Q: What are the target and the starting binder?

A: The target is a CPXCG motif-containing cysteine-rich protein from Persicobacter, possibly a single domain of it: MKSVSRPTTKKGGSAQHFPHTPSSPLMLEQWFICPYCLAEISVLVDPSVEAQRYIEDCEVCCRPIEISVSIHEGEVEHFNAEPSQSDWD

The starting design is an 82-residue minibinder: GPVDMRVRVTPAGNLIARVRAGGHRARYAMPAFPPLPEPVQVRFRFAPDGTLLKASRPLDDRVRRVLAYARELHRRFRAALQ

Modelled complex:
């Protein structure tokens, strides 16, 4: 398999040098600050869905973040990230 | 050790997954389904050999289809660690 998705860093400094392999259709990368560990991280957002709410784990501290996104004309219009109360553990 | 995975499928049918084991992490995104009436989100925990140890939701038909993708991603994730 030639396309392998691995952890990547989008922050400056290249602190984690994992291969970056795009293996998805058009997705937007939304950067924000983790509400727990304050690292700058990103989530992938499907620009074809006008309103989205879901849980995403922080790529650094692995804690669950509740994401709310609105899309207008294929771009992120509103974005919110909060600590999640939903976790199976 | 065990592999934890959080998978979501958007109403447009795109699958996004975050996978971790120990200090290793990966993010996957792919088209997976035709448009869905509702988004799907589920967590899975796999043993190193691929055995499903836990799922955050009952394994109804929709979750089982997501699980099929999750099993392949587990296999790819494990291969990439070696």
């Amino acid at each position: 398999m030639k396309s392998v998705s691995r952890p990547t860093t989008k922050k400056g400094g290249s602190a984690q040098h994992f291969p970056h392999t795009p293996s998805s259709p058009l997705m937007l990368e939304q950067w924000f600050i983790c509400p727990y560990c304050l690292a700058e991280i990103s989530v992938l957002v499907d620009p074809s869905v006008e309103a989205q709410r879901y849980i995403e784990d922080c790529e650094v501290c692995c804690r669950p973040i509740e994401i709310s996104v609105s899309i207008h004309e294929g771009e992120v219009e509103h974005f919110n990230a909060e600590p999640s109360q939903s976790d199976w553990d | 050790g065990p592999v934890d995975m959080r998978v979501r499928v958007t109403p447009a049918g795109n699958l996004i997954a975050r996978v971790r084991a120990g200090g290793h992490r990966a993010r996957y995104a792919m088209p997976a389904f035709p448009p869905l009436p509702e988004p799907v989100q589920v967590r899975f925990r796999f043993a190193p050999d691929g055995t499903l140890l836990k799922a955050s939701r009952p394994l109804d038909d929709r979750v089982r289809r997501v699980l099929a993708y999750a099993r392949e991603l587990h296999r790819r994730f494990r291969a990439a660690l070696q």

Q: Where do they meet?

A: The binder's strands lie against an acidic target surface that includes Glu56, Asp57 and Glu59, with Leu44, Tyr54 and Ile55 offering nonpolar contact. Target loops add Met27, Asp46 and Trp88. All structures and binding outcomes here are computed, not measured.

Q: What does R8I/R27Y/F44M do to the binder?

A: It is predicted to weaken binding greatly, and no reliable placement emerges. Binder Arg8 and Arg27 normally form salt bridges with target Glu56 and Glu29, plus hydrogen bonds, while Phe44 only grazes target Trp88. Losing the arginines is a plausible cause, but the changes are not separated.

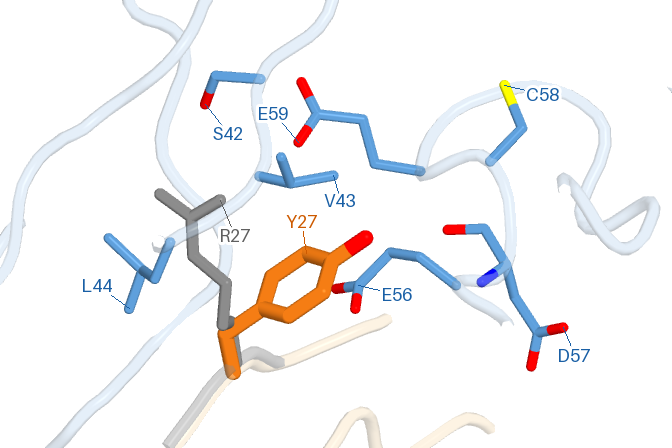
R27Y, laid onto the earlier pose near target Ser42 and Leu44, with the old side chain gray, the new one orange and target residues blue. Each close-up shows one of several predicted models, with close polar atoms joined by dashes; the text follows the consensus of the predictions, so the two can differ.

Q: What about S56E?

A: The predicted effect is positive, and this candidate becomes the parent sequence. Binder position 56 lies in a loop and only brushes target Trp88 as either serine or glutamate, so the contacts leave the gain unexplained.

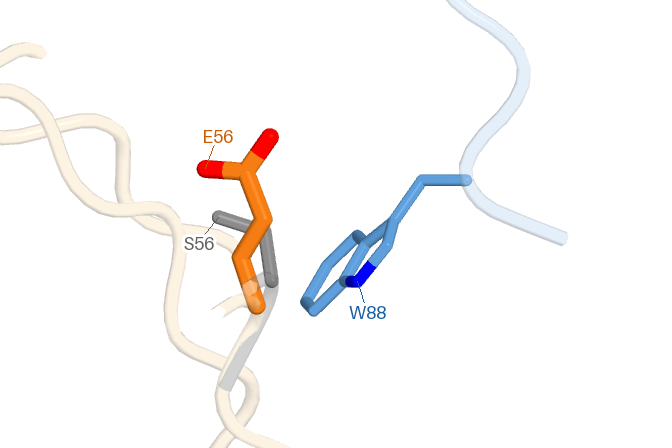
S56E beside target Trp88.

Q: And K54E?

A: It is expected to reduce affinity, so Lys54 stays. Both side chains rest against target Trp88, but only lysine pairs with target Asp89. Replacing that attraction with like charges probably accounts for the loss.

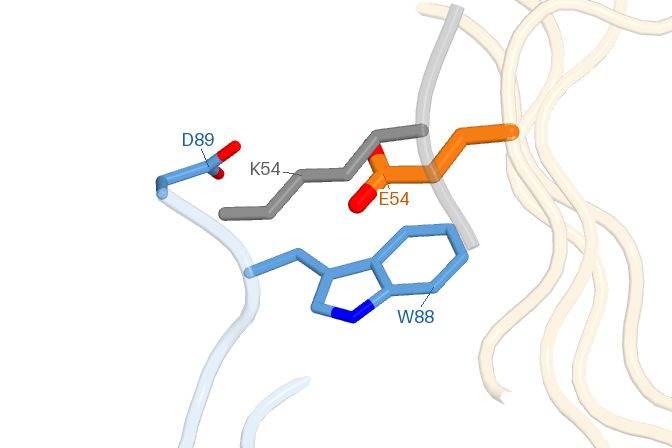
K54E with target Trp88 and Asp89.

Q: How does I16Y/L53R/H74F compare?

A: It ranks higher, and all three changes carry forward. On the binder's second strand, Ile16 lies against target Met27, whereas Tyr16 contacts target Leu26, Leu44 and Asp46 and hydrogen-bonds to the Leu26 backbone. Binder Asn14 also gains packing, though a few contacts elsewhere fade. Positions 53 and 74 make no lasting target contact, so tyrosine is the likeliest contributor, although this candidate cannot isolate it.

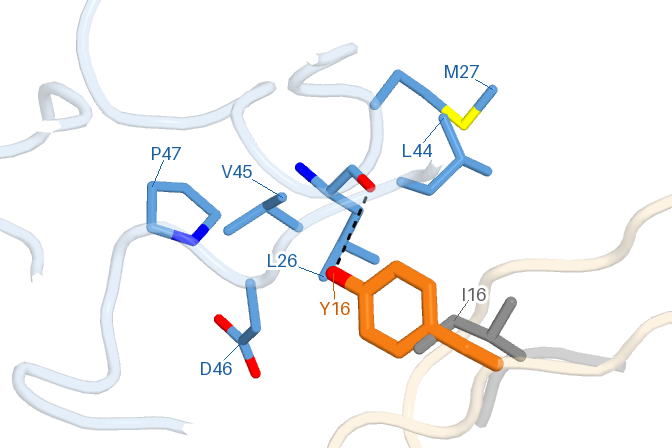
I16Y among target Leu26, Met27, Leu44 and Asp46.

Q: What happens with R8E?

A: The change is predicted to be very harmful, leaving the binder's position uncertain. From the first strand, Arg8 hydrogen-bonds to the target's Leu44 backbone, lies against Tyr54 and pairs with Glu56. Glutamate cannot donate that hydrogen bond and would presumably repel the target's acid.

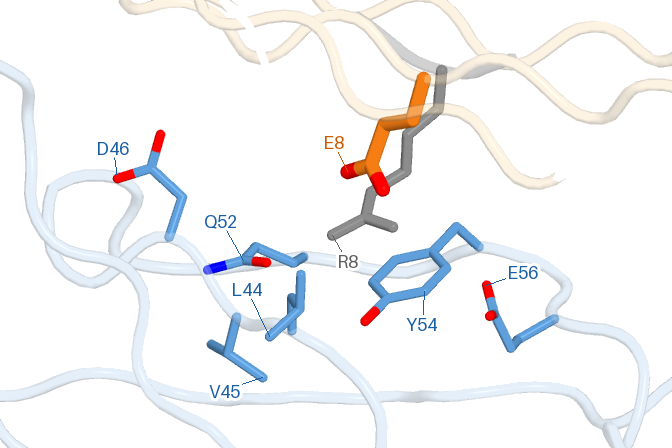
R8E near target Leu44, Tyr54 and Glu56.

Q: And R8K?

A: It too ranks far lower, without a dependable model of the complex. Positive charge alone is apparently insufficient. Lysine lacks arginine's flat guanidinium group, which may matter for lying against target Tyr54 while reaching polar partners.

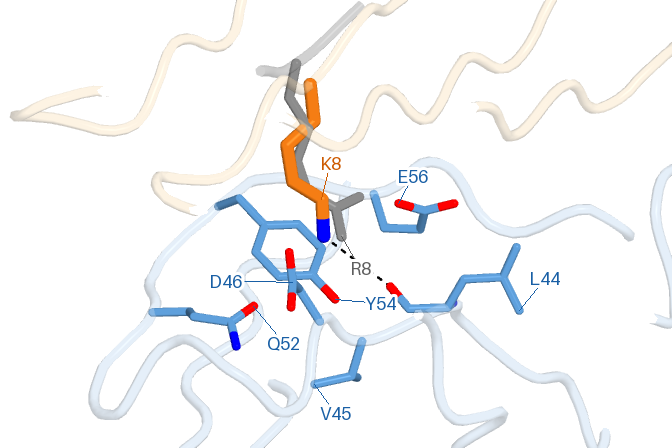
R8K near target Leu44, Tyr54 and Glu56.

Q: What about R8Y?

A: This is predicted to be harmless but no improvement, so the parent sequence keeps Arg8. Tyrosine retains contact with target Tyr54 and hydrogen-bonds to target Gln52. The binder shifts, its Tyr16 trading bonds from the target's Leu26 backbone to Glu56. A large, flat, hydrogen-bonding side chain therefore seems able to compensate for the missing salt bridge.

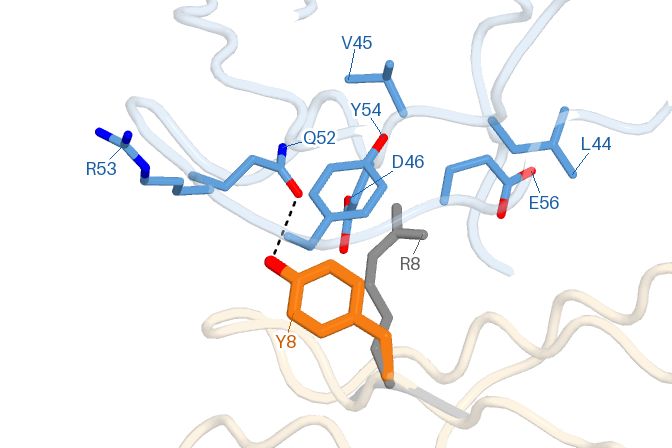
R8Y with target Gln52, Tyr54 and Glu56.

Q: How does R8Y/R18L/Q41I fare?

A: It is expected to reduce affinity sharply, and no convincing complex forms. Binder Arg18 ordinarily pairs with target Glu56 and Glu59 and hydrogen-bonds to the Ser42 and Asp57 backbones, while binder Gln41 bonds to the target's Ile55 backbone. Since R8Y alone is tolerated, the two greasy replacements are suspects, individually or in combination with it.

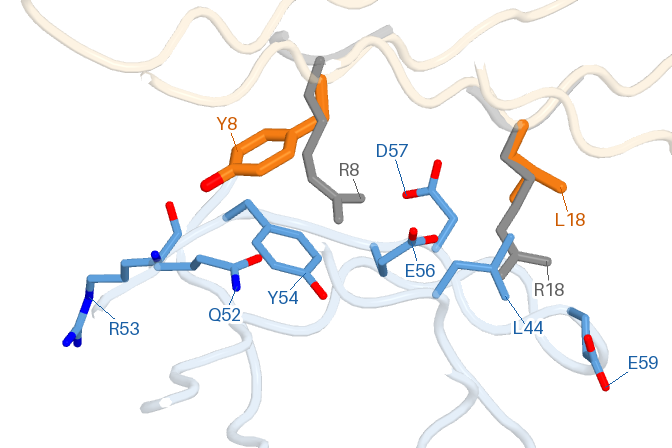
R8Y and R18L, laid onto the earlier pose near target Tyr54, Glu56 and Glu59.

Q: And R6N/R43V?

A: The predicted effect is strongly negative, with no trustworthy binding arrangement. Binder Arg6 lies along target Ile55 and pairs with Asp57, and binder Arg43 rests on target Trp88. Shorter, neutral residues probably lose both reach and attraction to this acidic surface, though their shares are unknown.

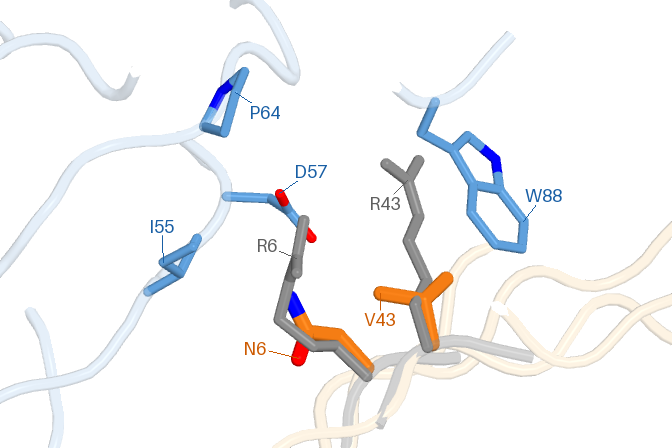
R6N and R43V, laid onto the earlier pose near target Ile55, Asp57 and Trp88.

Q: What does M30L/K54Y/E56Q do?

A: This candidate ranks much lower, and its placement is unresolved. In the parent sequence, Met30 skims target Leu26, while Lys54 and Glu56 both lean on target Trp88. Disturbing the tryptophan's surroundings may be costly, but no single change can be blamed.

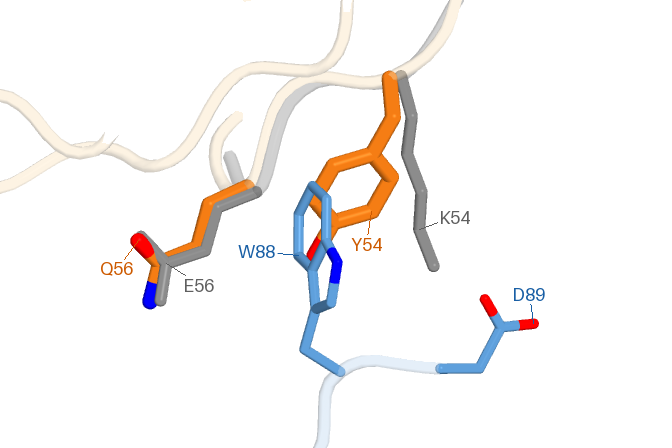
K54Y and E56Q, laid onto the earlier pose beside target Trp88 and Asp89.

Q: What about A21R/R25H?

A: The pair is predicted to strengthen binding and joins the parent sequence. On the third strand, His25 preserves Arg25's packing and backbone hydrogen bond with target Glu59. Position 21 has no persistent target contact either way, and binder Arg18 regains packing against target Glu56. These small differences do not clearly explain the gain or assign it to either change.

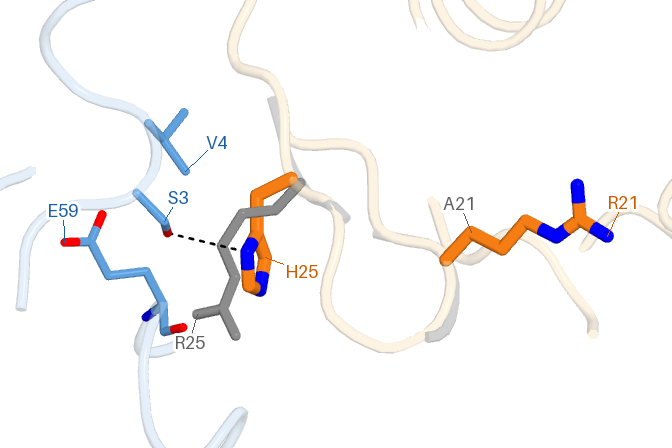
R25H and A21R with target Ser3, Val4 and Glu59, the old binder laid onto the new pose.

Q: And Y16R?

A: It is predicted to weaken binding severely, and the binder finds no well-defined position. Tyr16 sits among target Leu26, Leu44, Val45 and Asp46. Despite the nearby acid, a flexible charged chain probably suits this largely nonpolar patch poorly.

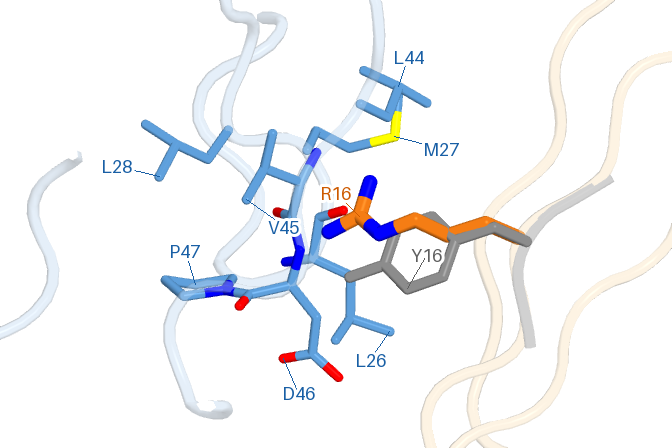
Y16R, laid onto the earlier pose near target Leu26, Leu44 and Asp46.

Q: How does Y16W/R20N/P31K compare?

A: It ranks far lower, and the binder moves. Trp16 keeps target Leu44 but leaves Leu26 for Phe18 and Glu56. Asn20 hardly reaches target Cys62, which Arg20 packs against, and Lys31 gives up proline's contact with target Leu26. Losing the hold on that loop may matter, but tryptophan's own effect is not isolated.

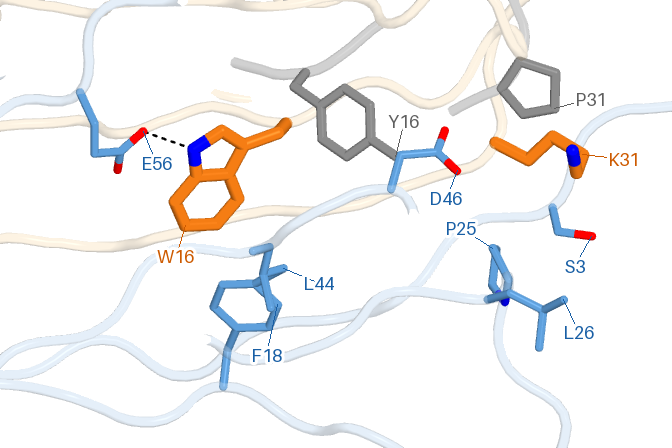
Y16W and P31K with target Phe18, Leu26, Leu44 and Glu56.

Q: What happens with Y16I?

A: A large drop in affinity is expected. Isoleucine touches target Met27 and Leu44 but cannot hydrogen-bond to the Leu26 backbone. The binder shifts, and its His25 loses the bond to target Glu59. This reversal isolates position 16 and supports the inference that tyrosine's ring and hydroxyl drive the earlier gain.

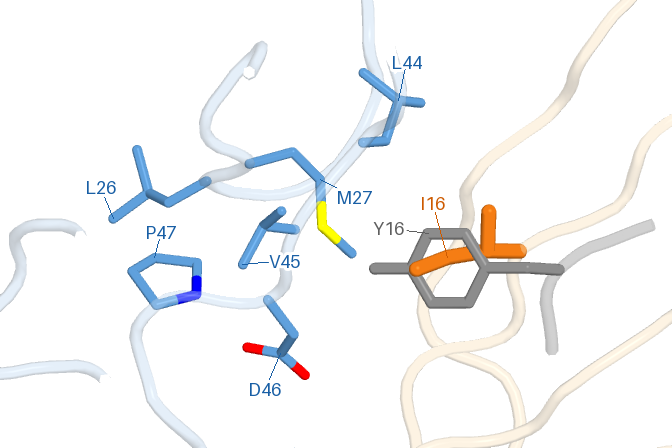
Y16I near target Leu26, Met27 and Leu44.

Q: And R6Y/A26K/P31A?

A: Together they are predicted to be very harmful. Tyr6 contacts target Ile55 and Glu56 and bonds to the Ile55 backbone, but loses the Asp57 salt bridge, which binder Arg43 picks up. Lys26 makes no steady contact, Ala31 scarcely touches target Leu26, and binder Tyr16 also lets go of Leu26. The new contacts apparently fail to offset these losses.

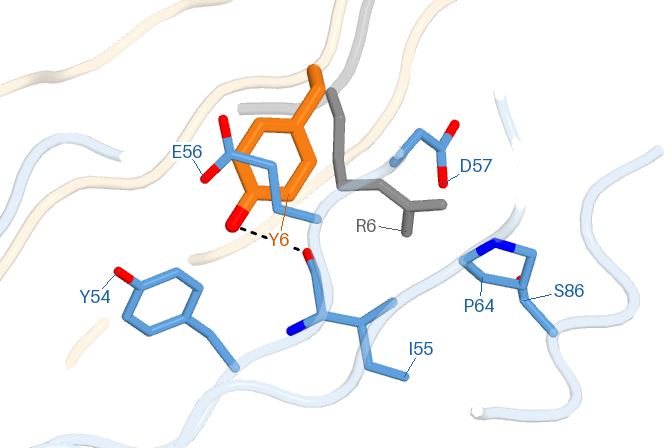
R6Y with target Ile55, Glu56 and Asp57.

Q: What about R8Q?

A: The predicted effect is heavily negative, with no credible docking. Glutamine can hydrogen-bond, but is shorter than arginine and uncharged. It probably offers neither arginine's reach to the target's Leu44 backbone and Glu56 nor tyrosine's broad face against Tyr54.

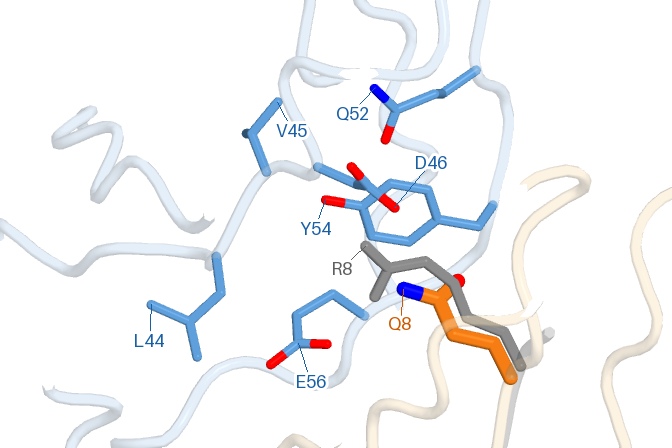
R8Q near target Leu44, Tyr54 and Glu56.

Q: Which design is best overall?

A: The one carrying I16Y/A21R/R25H/L53R/S56E/H74F, which ranks far higher than the start and has a confidently predicted interface: GPVDMRVRVTPAGNLYARVRRGGHHARYAMPAFPPLPEPVQVRFRFAPDGTLRKAERPLDDRVRRVLAYARELFRRFRAALQ

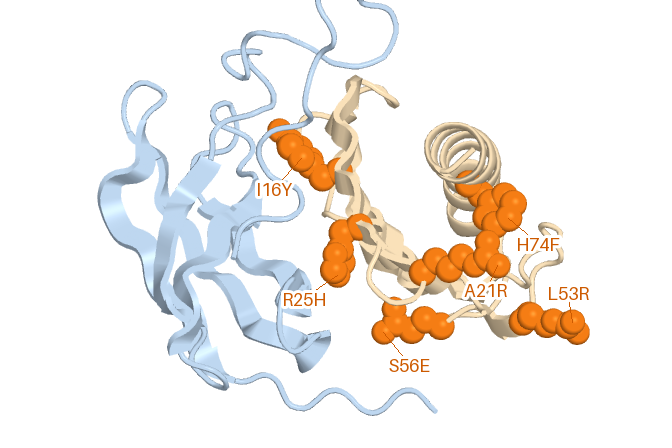
The final complex, with the target pale blue, the binder pale orange and side chains that differ from the start as orange spheres.

Q: What does this target want from a binder?

A: The predictions favor long, basic side chains facing its acids, alongside a well-fitted aromatic. Binder position 16 prefers tyrosine, packed among the target's Leu26 and Leu44 and bonded to the Leu26 backbone. Position 8 needs a large, flat hydrogen-bond donor against target Tyr54, either arginine or tyrosine. Lysine at 54 is preferred to glutamate near target Trp88 and Asp89, and glutamate at 56 to serine.

The modelled interface also relies on binder Arg6, Arg18 and Arg27 for salt bridges, Gln41 and His25 for backbone hydrogen bonds, Pro31 against target Leu26, and Arg43 against target Trp88, though these are changed only in groups. The predictions argue against glutamate, lysine or glutamine at 8, isoleucine or arginine at 16, and combinations that replace the salt-bridging arginines with neutral residues.